Trial by trial: designing a minibinder against an HK97 gp10 family phage protein

The target is an HK97 gp10 family phage protein from Hyphomicrobiales.

Target sequence: MSHLKALKLTSAVPFRASVDPVQRSREKMIAALSEQKQMAEAKIAGQAFTPTHIVRKKNAEGVRVEVEAPKRVRQGWFIDGNGKVFFAIRYAGKAIEFAKDKNAIEAGELSALPKIIDTLIEAVRAGELDAQLTAAAVERGKMLRRAG

Starting binder, the first baseline: GEAEELLEEFRREFQRLQRQAEPYLDLYEYASRPEGSGLSEAERRRLRLLAIELLEDAGQQFDNLDIDMEAAAEQ

The structures and the binding changes below all come from a computational model scoring predicted interfaces; nothing here was measured.

1. Q: Is the Ala21 to Glu, Glu22 to Pro, Ala71 to Ser variant predicted to be a stronger or weaker binder than the baseline? A: Much weaker, by the model's estimate, so the baseline stays. In the baseline, Ala21 and Glu22 sit on the binder's first helix and only graze the target's Leu144 and Arg145. Ala71, near the end of the second helix, rests against the target's Arg72. The model can't place the variant reliably, so its new contacts are unknown. Proline fits poorly inside a helix, which makes Pro22 a reasonable suspect, but three mutations came together and nothing here separates them.

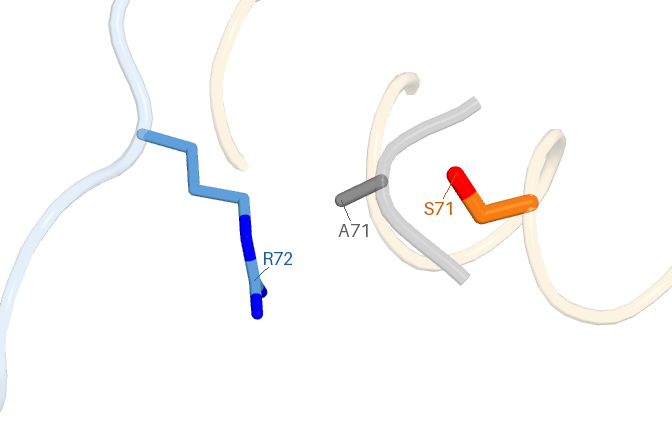
Ala71 to Ser beside the target's Arg72, with the old side chain in gray, the new one in orange and target residues in blue. The close-ups each come from a single predicted structure, whose polar contacts are dashed; the description keeps to bonds found in a majority of the models.

2. Q: Do Ile52 to Leu, Glu56 to Gly and Asp63 to Lys undermine what the baseline is predicted to do well against the target? A: Yes, badly, according to the prediction, and none is kept. All three positions lie on the second helix. Ile52 packs against the target's Thr134. Glu56 hydrogen-bonds to Ser25 and Tyr91 and forms a salt bridge with Lys28. Asp63 forms salt bridges with Arg74 and Arg90. The variant has no trustworthy modelled pose, but the likely trouble is charge: glycine has no side chain to answer Lys28, and Lys63 brings a positive charge to a pair of arginines. The trial can't say which loss matters more.

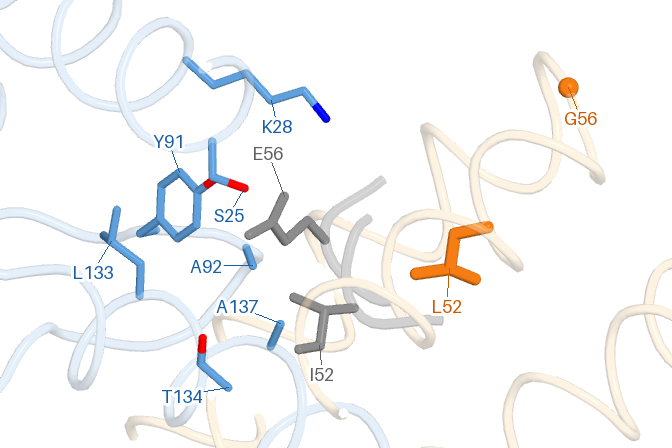
Glu56 to Gly and Ile52 to Leu, near the target's Ser25, Lys28, Tyr91 and Thr134.

3. Q: What happens to predicted binding if we go with Ile52 to Gln and Glu56 to Lys? A: It gets much weaker in the model, and the baseline is unchanged. Ile52 offers a nonpolar side chain to the target's Thr134, while Glu56 pairs with Lys28 and hydrogen-bonds to Ser25 and Tyr91. The model doesn't settle on a pose for the variant. A plausible reason for the drop is that Lys56 would set one positive charge against another at Lys28. Gln52 arrived in the same trial, so its own effect stays hidden.

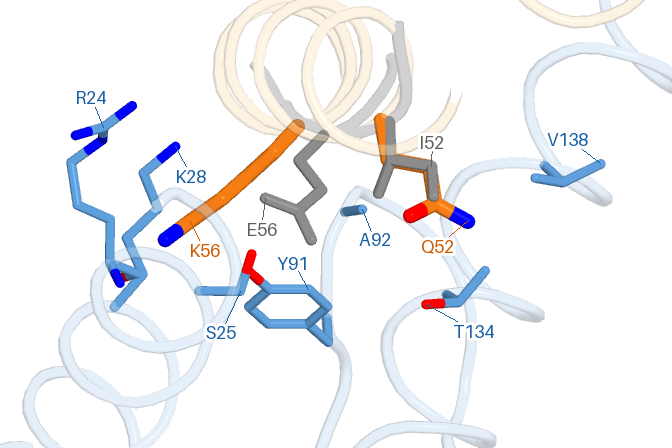
Glu56 to Lys and Ile52 to Gln, near the target's Arg24, Ser25, Lys28, Tyr91 and Thr134.

4. Q: With respect to the target, would you kindly let me know whether the Glu53 to Ala, Leu55 to Lys, Gln60 to Arg variant is predicted to be an improvement on the baseline? A: No, it is predicted to be a step backward, so the baseline holds. Glu53 forms a salt bridge with the target's Arg24. Leu55 packs on Ala137 and Val138, a nonpolar stretch of target helix, and Gln60 makes only slight contact with Ala92 and Gly93. The variant's pose is too uncertain to read. Ala53 gives up the negative charge facing Arg24, and Lys55 puts a charge where leucine met nonpolar side chains; either could contribute, and the trial doesn't tell them apart.

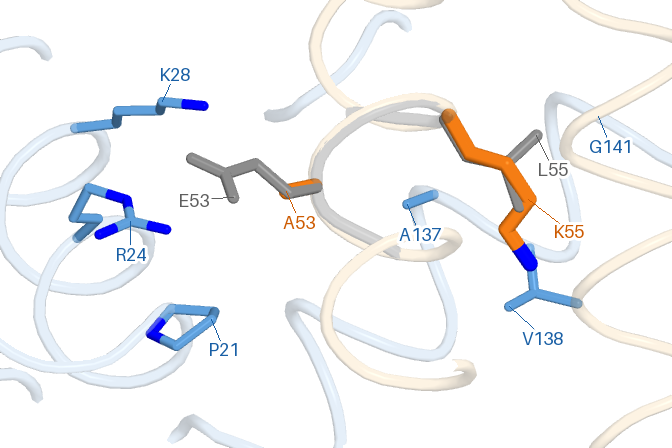
Leu55 to Lys and Glu53 to Ala, near the target's Arg24, Lys28, Ala137 and Val138.

5. Q: Is the Gln18 to Lys, Leu25 to Ser variant predicted to be the better binder here? A: No, it is predicted to be far worse, and neither mutation is adopted. Both residues are on the first helix, facing the end of a target helix. The Gln18 side chain hydrogen-bonds to the backbone of Leu144 and also packs on that residue; Leu25 lies against Lys142 and Arg145. No dependable pose comes out for the variant. Serine is small and polar, so it probably can't cover those long target side chains as leucine does, though Lys18 may share the blame.

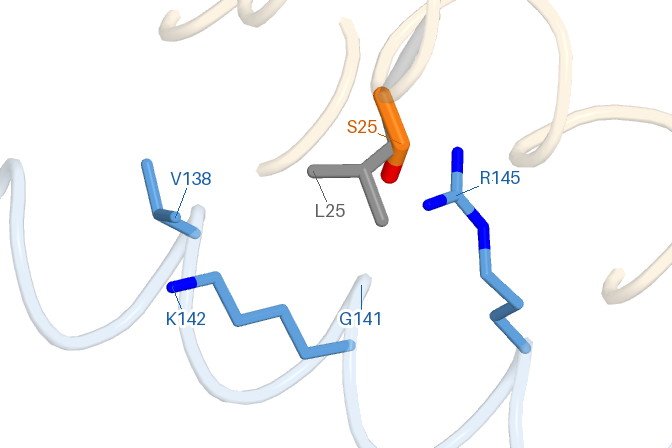
Leu25 to Ser, near the target's Val138, Gly141, Lys142 and Arg145.

6. Q: If Ile52 to Leu, Asp63 to Asn and Glu70 to Arg were the only differences from the baseline, would predicted binding remain the same? A: No, it would decrease sharply by the model's reckoning, so the baseline stands. Ile52 meets the target's Thr134. Asp63 forms salt bridges with Arg74 and Arg90, and Glu70 forms another with Arg74. The new contacts can't be read with any confidence. The probable problem is lost charge pairing: asparagine is neutral, and Arg70 would face Arg74 with a like charge. How the damage divides among the three is unresolved.

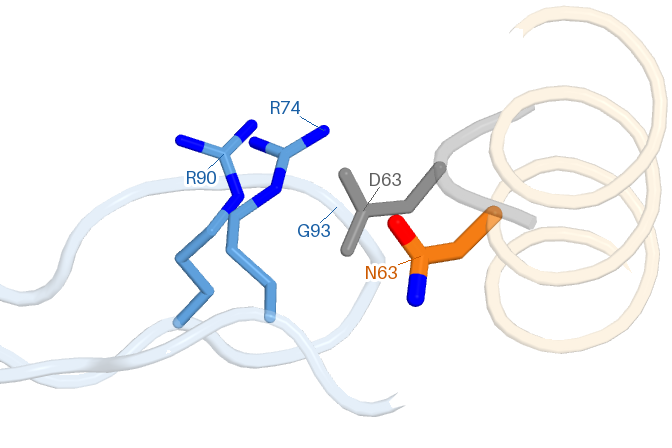
Asp63 to Asn, near the target's Arg74, Arg90 and Gly93.

7. Q: Is the Leu25 to Tyr, Glu56 to Thr, Ile67 to Asp variant predicted to be a stronger or weaker binder than the baseline? A: Much weaker, the model predicts, and nothing carries forward. Leu25 covers the target's Lys142 and Arg145. Glu56 holds Lys28 through a salt bridge and reaches Ser25 and Tyr91 by hydrogen bonds, while Ile67 packs on Arg72 and Arg74. The variant's placement is unreliable. Thr56 has no charge to offer Lys28, which may be part of the cost, but the other two mutations can't be cleared.

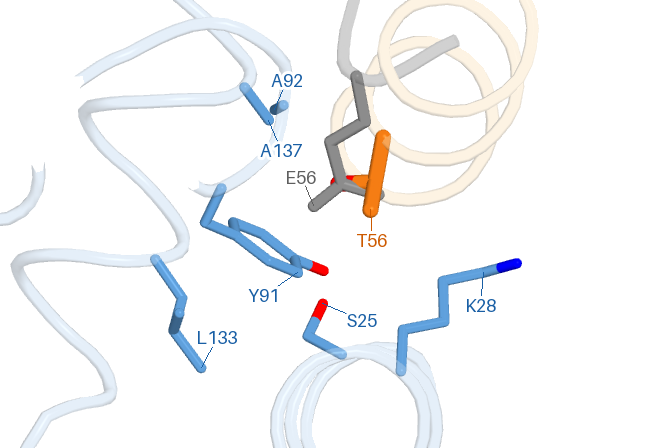
Glu56 to Thr, near the target's Ser25, Lys28, Tyr91 and Ala137.

8. Q: Do Glu53 to Asp and Asp63 to Glu undermine what the baseline is predicted to do well against the target? A: No, they build on it: predicted binding improves, and both mutations join the baseline. On the second helix, Glu53 had a salt bridge with the target's Arg24. Asp53 keeps it, packs on Arg24 and adds a salt bridge with Lys28. Glu63 keeps Asp63's salt bridges with Arg74 and Arg90, as well as its packing on Gly93, and now packs on Arg90 too. Both positions stay negative beside positive target residues, which likely suits this surface. The gain belongs to the pair, not to either one alone.

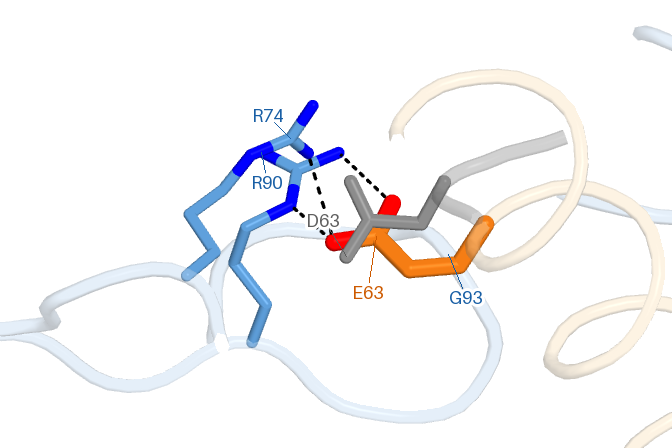
Asp63 to Glu, near the target's Arg74, Arg90 and Gly93.

9. Q: What happens to predicted binding if we go with Leu49 to Met and Glu56 to Phe? A: It gets weaker in the model, so the baseline stays put. Met49 packs on the target's Pro21 and Val22 just as Leu49 did. Phe56 packs on Lys28, Tyr91 and Ala92, but Glu56's salt bridge with Lys28 and its hydrogen bonds to Ser25 and Tyr91 are gone. Elsewhere, Glu63 gains a salt bridge with Arg140 and loses its packing on Arg90. Aromatic packing probably doesn't repay the lost charge and polar contacts at position 56, although the trial doesn't test Phe56 by itself.

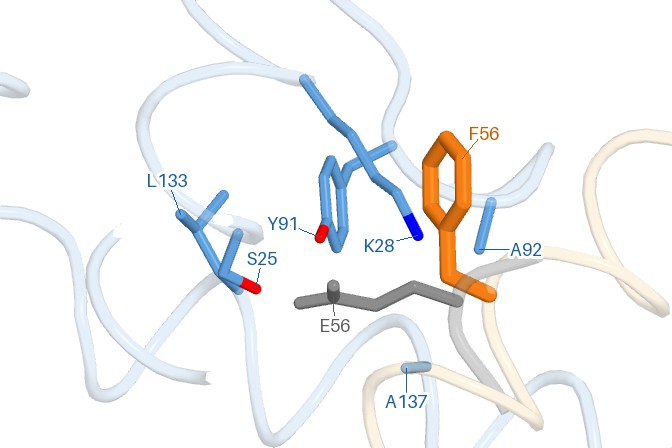
Glu56 to Phe, near the target's Ser25, Lys28, Tyr91 and Ala92.

10. Q: With respect to the target, would you kindly let me know whether the Leu25 to Met, Ile52 to Gln, Phe62 to Val variant is predicted to be an improvement on the baseline? A: Yes, it is a predicted improvement, and all three mutations carry forward. Met25 still packs on the target's Lys142 and Arg145 and now touches Gly141. Gln52 keeps Ile52's packing on Thr134 and adds hydrogen bonds to Thr134 and Ser25. Val62 covers Arg140 and Leu144, as Phe62 did. Glu56 pays something, losing its hydrogen bonds to Ser25 and Tyr91. The new polar contacts at position 52 may help, but the three mutations share the credit.

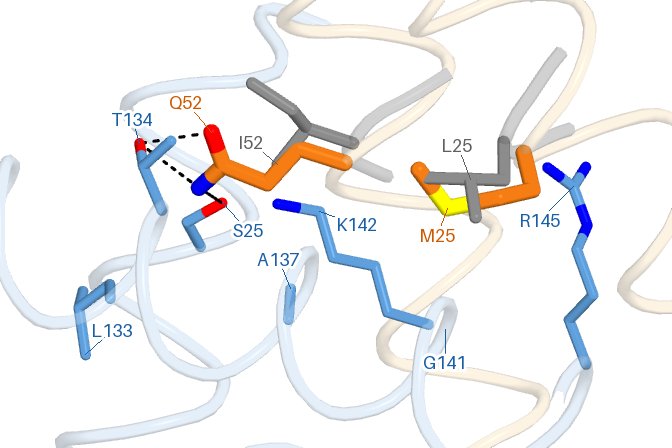
Leu25 to Met and Ile52 to Gln, near the target's Ser25, Thr134, Gly141, Lys142 and Arg145.

11. Q: Is the Leu55 to Tyr, Glu63 to Tyr variant predicted to be the better binder here? A: No, it is predicted to be far worse, and the baseline is kept. Leu55 packs on the target's Ala137. Glu63 forms salt bridges with Arg74 and Arg90 and packs on Arg90 and Gly93. The model gives no firm position for the variant. Tyrosine lacks the negative charge that glutamate offers the two arginines, a likely cost at position 63, but bulkier Tyr55 could be hurting as well.

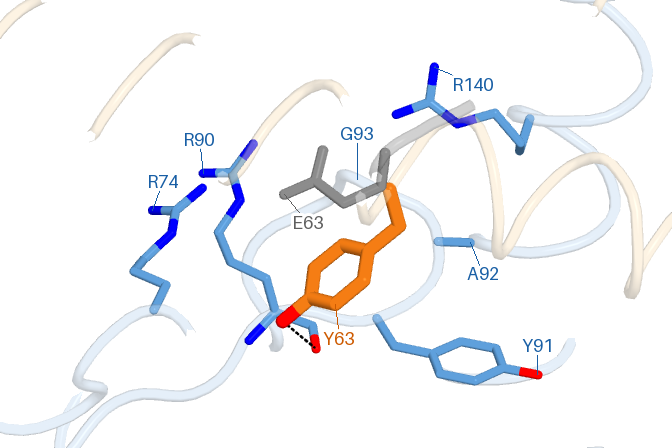
Glu63 to Tyr, near the target's Arg74, Arg90, Gly93 and Arg140.

12. Q: If Met25 to Phe and Asp53 to Glu were the only differences from the baseline, would predicted binding remain the same? A: No, it would decrease greatly in the model, so both are dropped. Phe25 packs on the target's Gly141, Leu144 and Arg145 but leaves Lys142. Glu53 keeps a salt bridge with Arg16 and loses those with Arg24 and Lys28. The whole pose shifts, and Asp26's salt bridge with Arg145 and Tyr28's packing on Val138 disappear too. Bulkier, stiffer phenylalanine may fit less easily than methionine, but the shift could stem from either mutation.

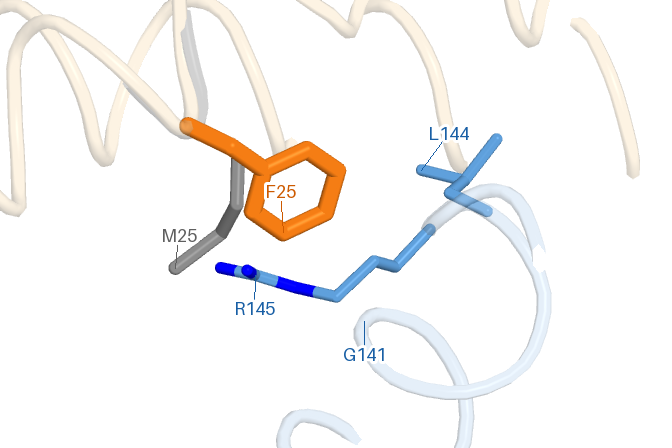
Met25 to Phe, near the target's Gly141, Leu144 and Arg145.

13. Q: Is the Phe14 to Ser, Asp26 to Met variant predicted to be a stronger or weaker binder than the baseline? A: Neither; it is predicted to be about on par, and the baseline isn't replaced. On the first helix, Phe14 packs on the target's Leu144 and Asp26 forms a salt bridge with Arg145. Ser14 and Met26 hold no lasting contact with the target. Gln18 and Ala21 now pack on Leu144, though Gln18 loses its hydrogen bond to that residue's backbone. These gains may offset the losses, but the contacts alone don't settle why the prediction barely moves.

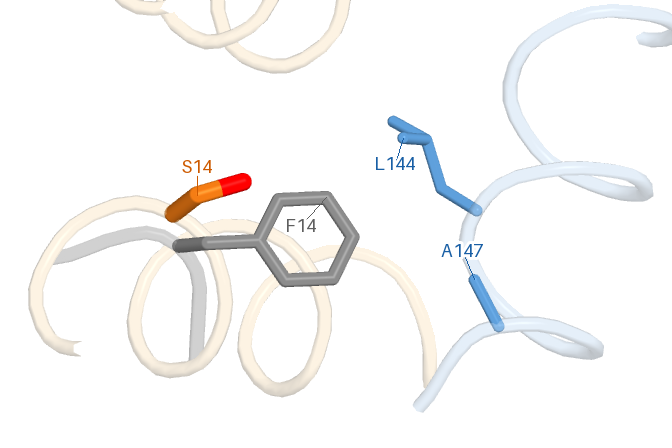
Phe14 to Ser, near the target's Leu144 and Ala147.

14. Q: Do Glu22 to Gln, Gln52 to Ile and Val62 to Phe undermine what the baseline is predicted to do well against the target? A: Yes, predicted binding weakens, and the baseline remains. Glu22 has a salt bridge with the target's Arg145, while neutral Gln22 only packs there. Ile52 still packs on Thr134 but loses Gln52's hydrogen bonds to Ser25 and Thr134. Phe62 covers Arg140 and Leu144 and adds Met143. Glu56 regains hydrogen bonds to Ser25 and Tyr91. The lost polar and charged contacts probably outweigh the extra packing, with no single mutation shown to be responsible.

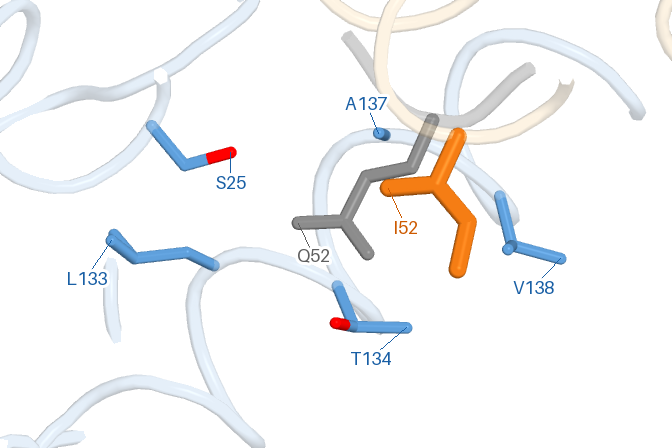
Gln52 to Ile, near the target's Ser25, Thr134, Ala137 and Val138.

15. Q: What happens to predicted binding if we go with Tyr28 to Phe and Leu55 to Trp? A: It gets far weaker in the model, and neither mutation is retained. Tyr28, on the first helix, packs on the target's Val138; Leu55, on the second, packs on Ala137 close by. The variant's pose can't be trusted. Tryptophan is much larger than leucine and may be too big for this spot between helices, whereas Tyr28 to Phe removes only a hydroxyl. Even so, the two mutations were not tried separately.

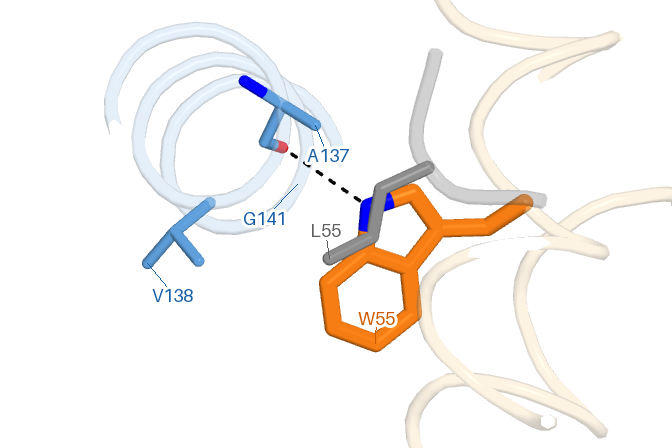
Leu55 to Trp, near the target's Ala137, Val138 and Gly141.

16. Q: With respect to the target, would you kindly let me know whether the Gln52 to Glu, Asp66 to Ala variant is predicted to be an improvement on the baseline? A: Yes, it is a predicted improvement, and both mutations enter the baseline. Glu52 keeps the packing on the target's Thr134 and the hydrogen bond to it, but loses the one to Ser25. Asp66 made only slight contact with Arg74 and Arg140, and Ala66 still brushes Arg74. Asp57 loses a salt bridge with Arg16. On paper the contacts shrink a little, so they don't explain the gain.

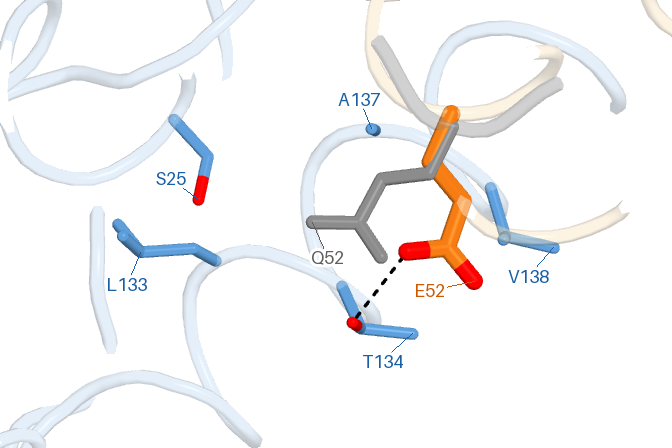
Gln52 to Glu, near the target's Ser25, Thr134, Ala137 and Val138.

17. Q: Is the Glu22 to Asp, Leu50 to Met variant predicted to be the better binder here? A: No, it is predicted to be comparable, so the baseline stays. Asp22 keeps the backbone hydrogen bond to the target's Arg145 and adds a salt bridge with it. Met50, like Leu50, makes only a glancing contact with Pro21. Asp26 and Glu29 already pair with Arg145, so one more negative partner may add little.

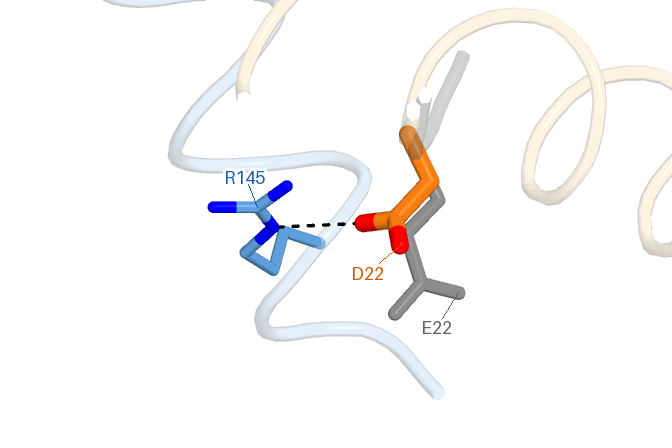
Glu22 to Asp, near the target's Arg145.

The overall best is therefore the baseline from trial 16, predicted to bind far better than the starting design. It carries Leu25 to Met, Ile52 to Glu, Glu53 to Asp, Phe62 to Val, Asp63 to Glu and Asp66 to Ala.

Final binder: GEAEELLEEFRREFQRLQRQAEPYMDLYEYASRPEGSGLSEAERRRLRLLAEDLLEDAGQQVENLAIDMEAAAEQ

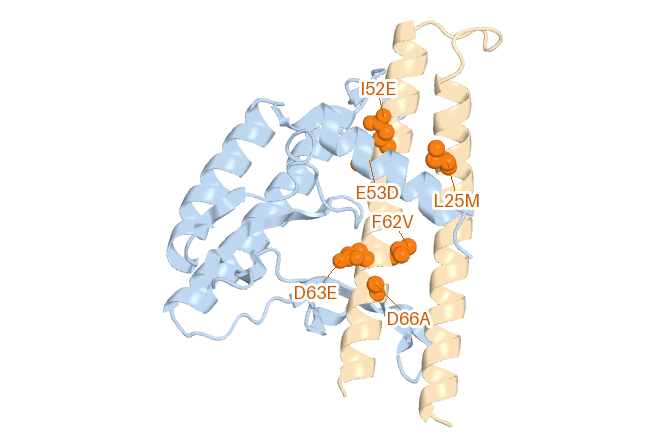
The whole final complex, with the target in pale blue, the binder in pale orange and the side chains that differ from the start as orange spheres.

What does this target want from a binder? The predictions favor negative side chains on the second helix, facing a strongly positive surface. Position 63 should carry an acid for Arg74 and Arg90, with Glu in the final design; Lys, Asn and Tyr all appear in losing trials. Position 56 should stay Glu for Lys28, since Gly, Lys, Thr and Phe all came with losses. Asp suits position 53, beside Arg24 and Lys28. Position 52 favors a polar side chain that can hydrogen-bond to Thr134: Gln and then Glu came with gains, though Gln also appeared in a losing trial beside Lys56.

Nonpolar contacts matter in fewer places. Leu55 is best left alone against Ala137, as Lys, Tyr and Trp all sat in losing variants. Met at position 25 suits Gly141, Lys142 and Arg145 better, it seems, than Ser, Tyr or Phe, and Val is enough at position 62. Positions 14 and 26 look more tolerant, but they were tested only together. The things to avoid are positive charges facing the target's arginines and lysines, and large aromatics in place of Leu55. Most mutations came in groups, so these remain leanings of the model, not settled rules.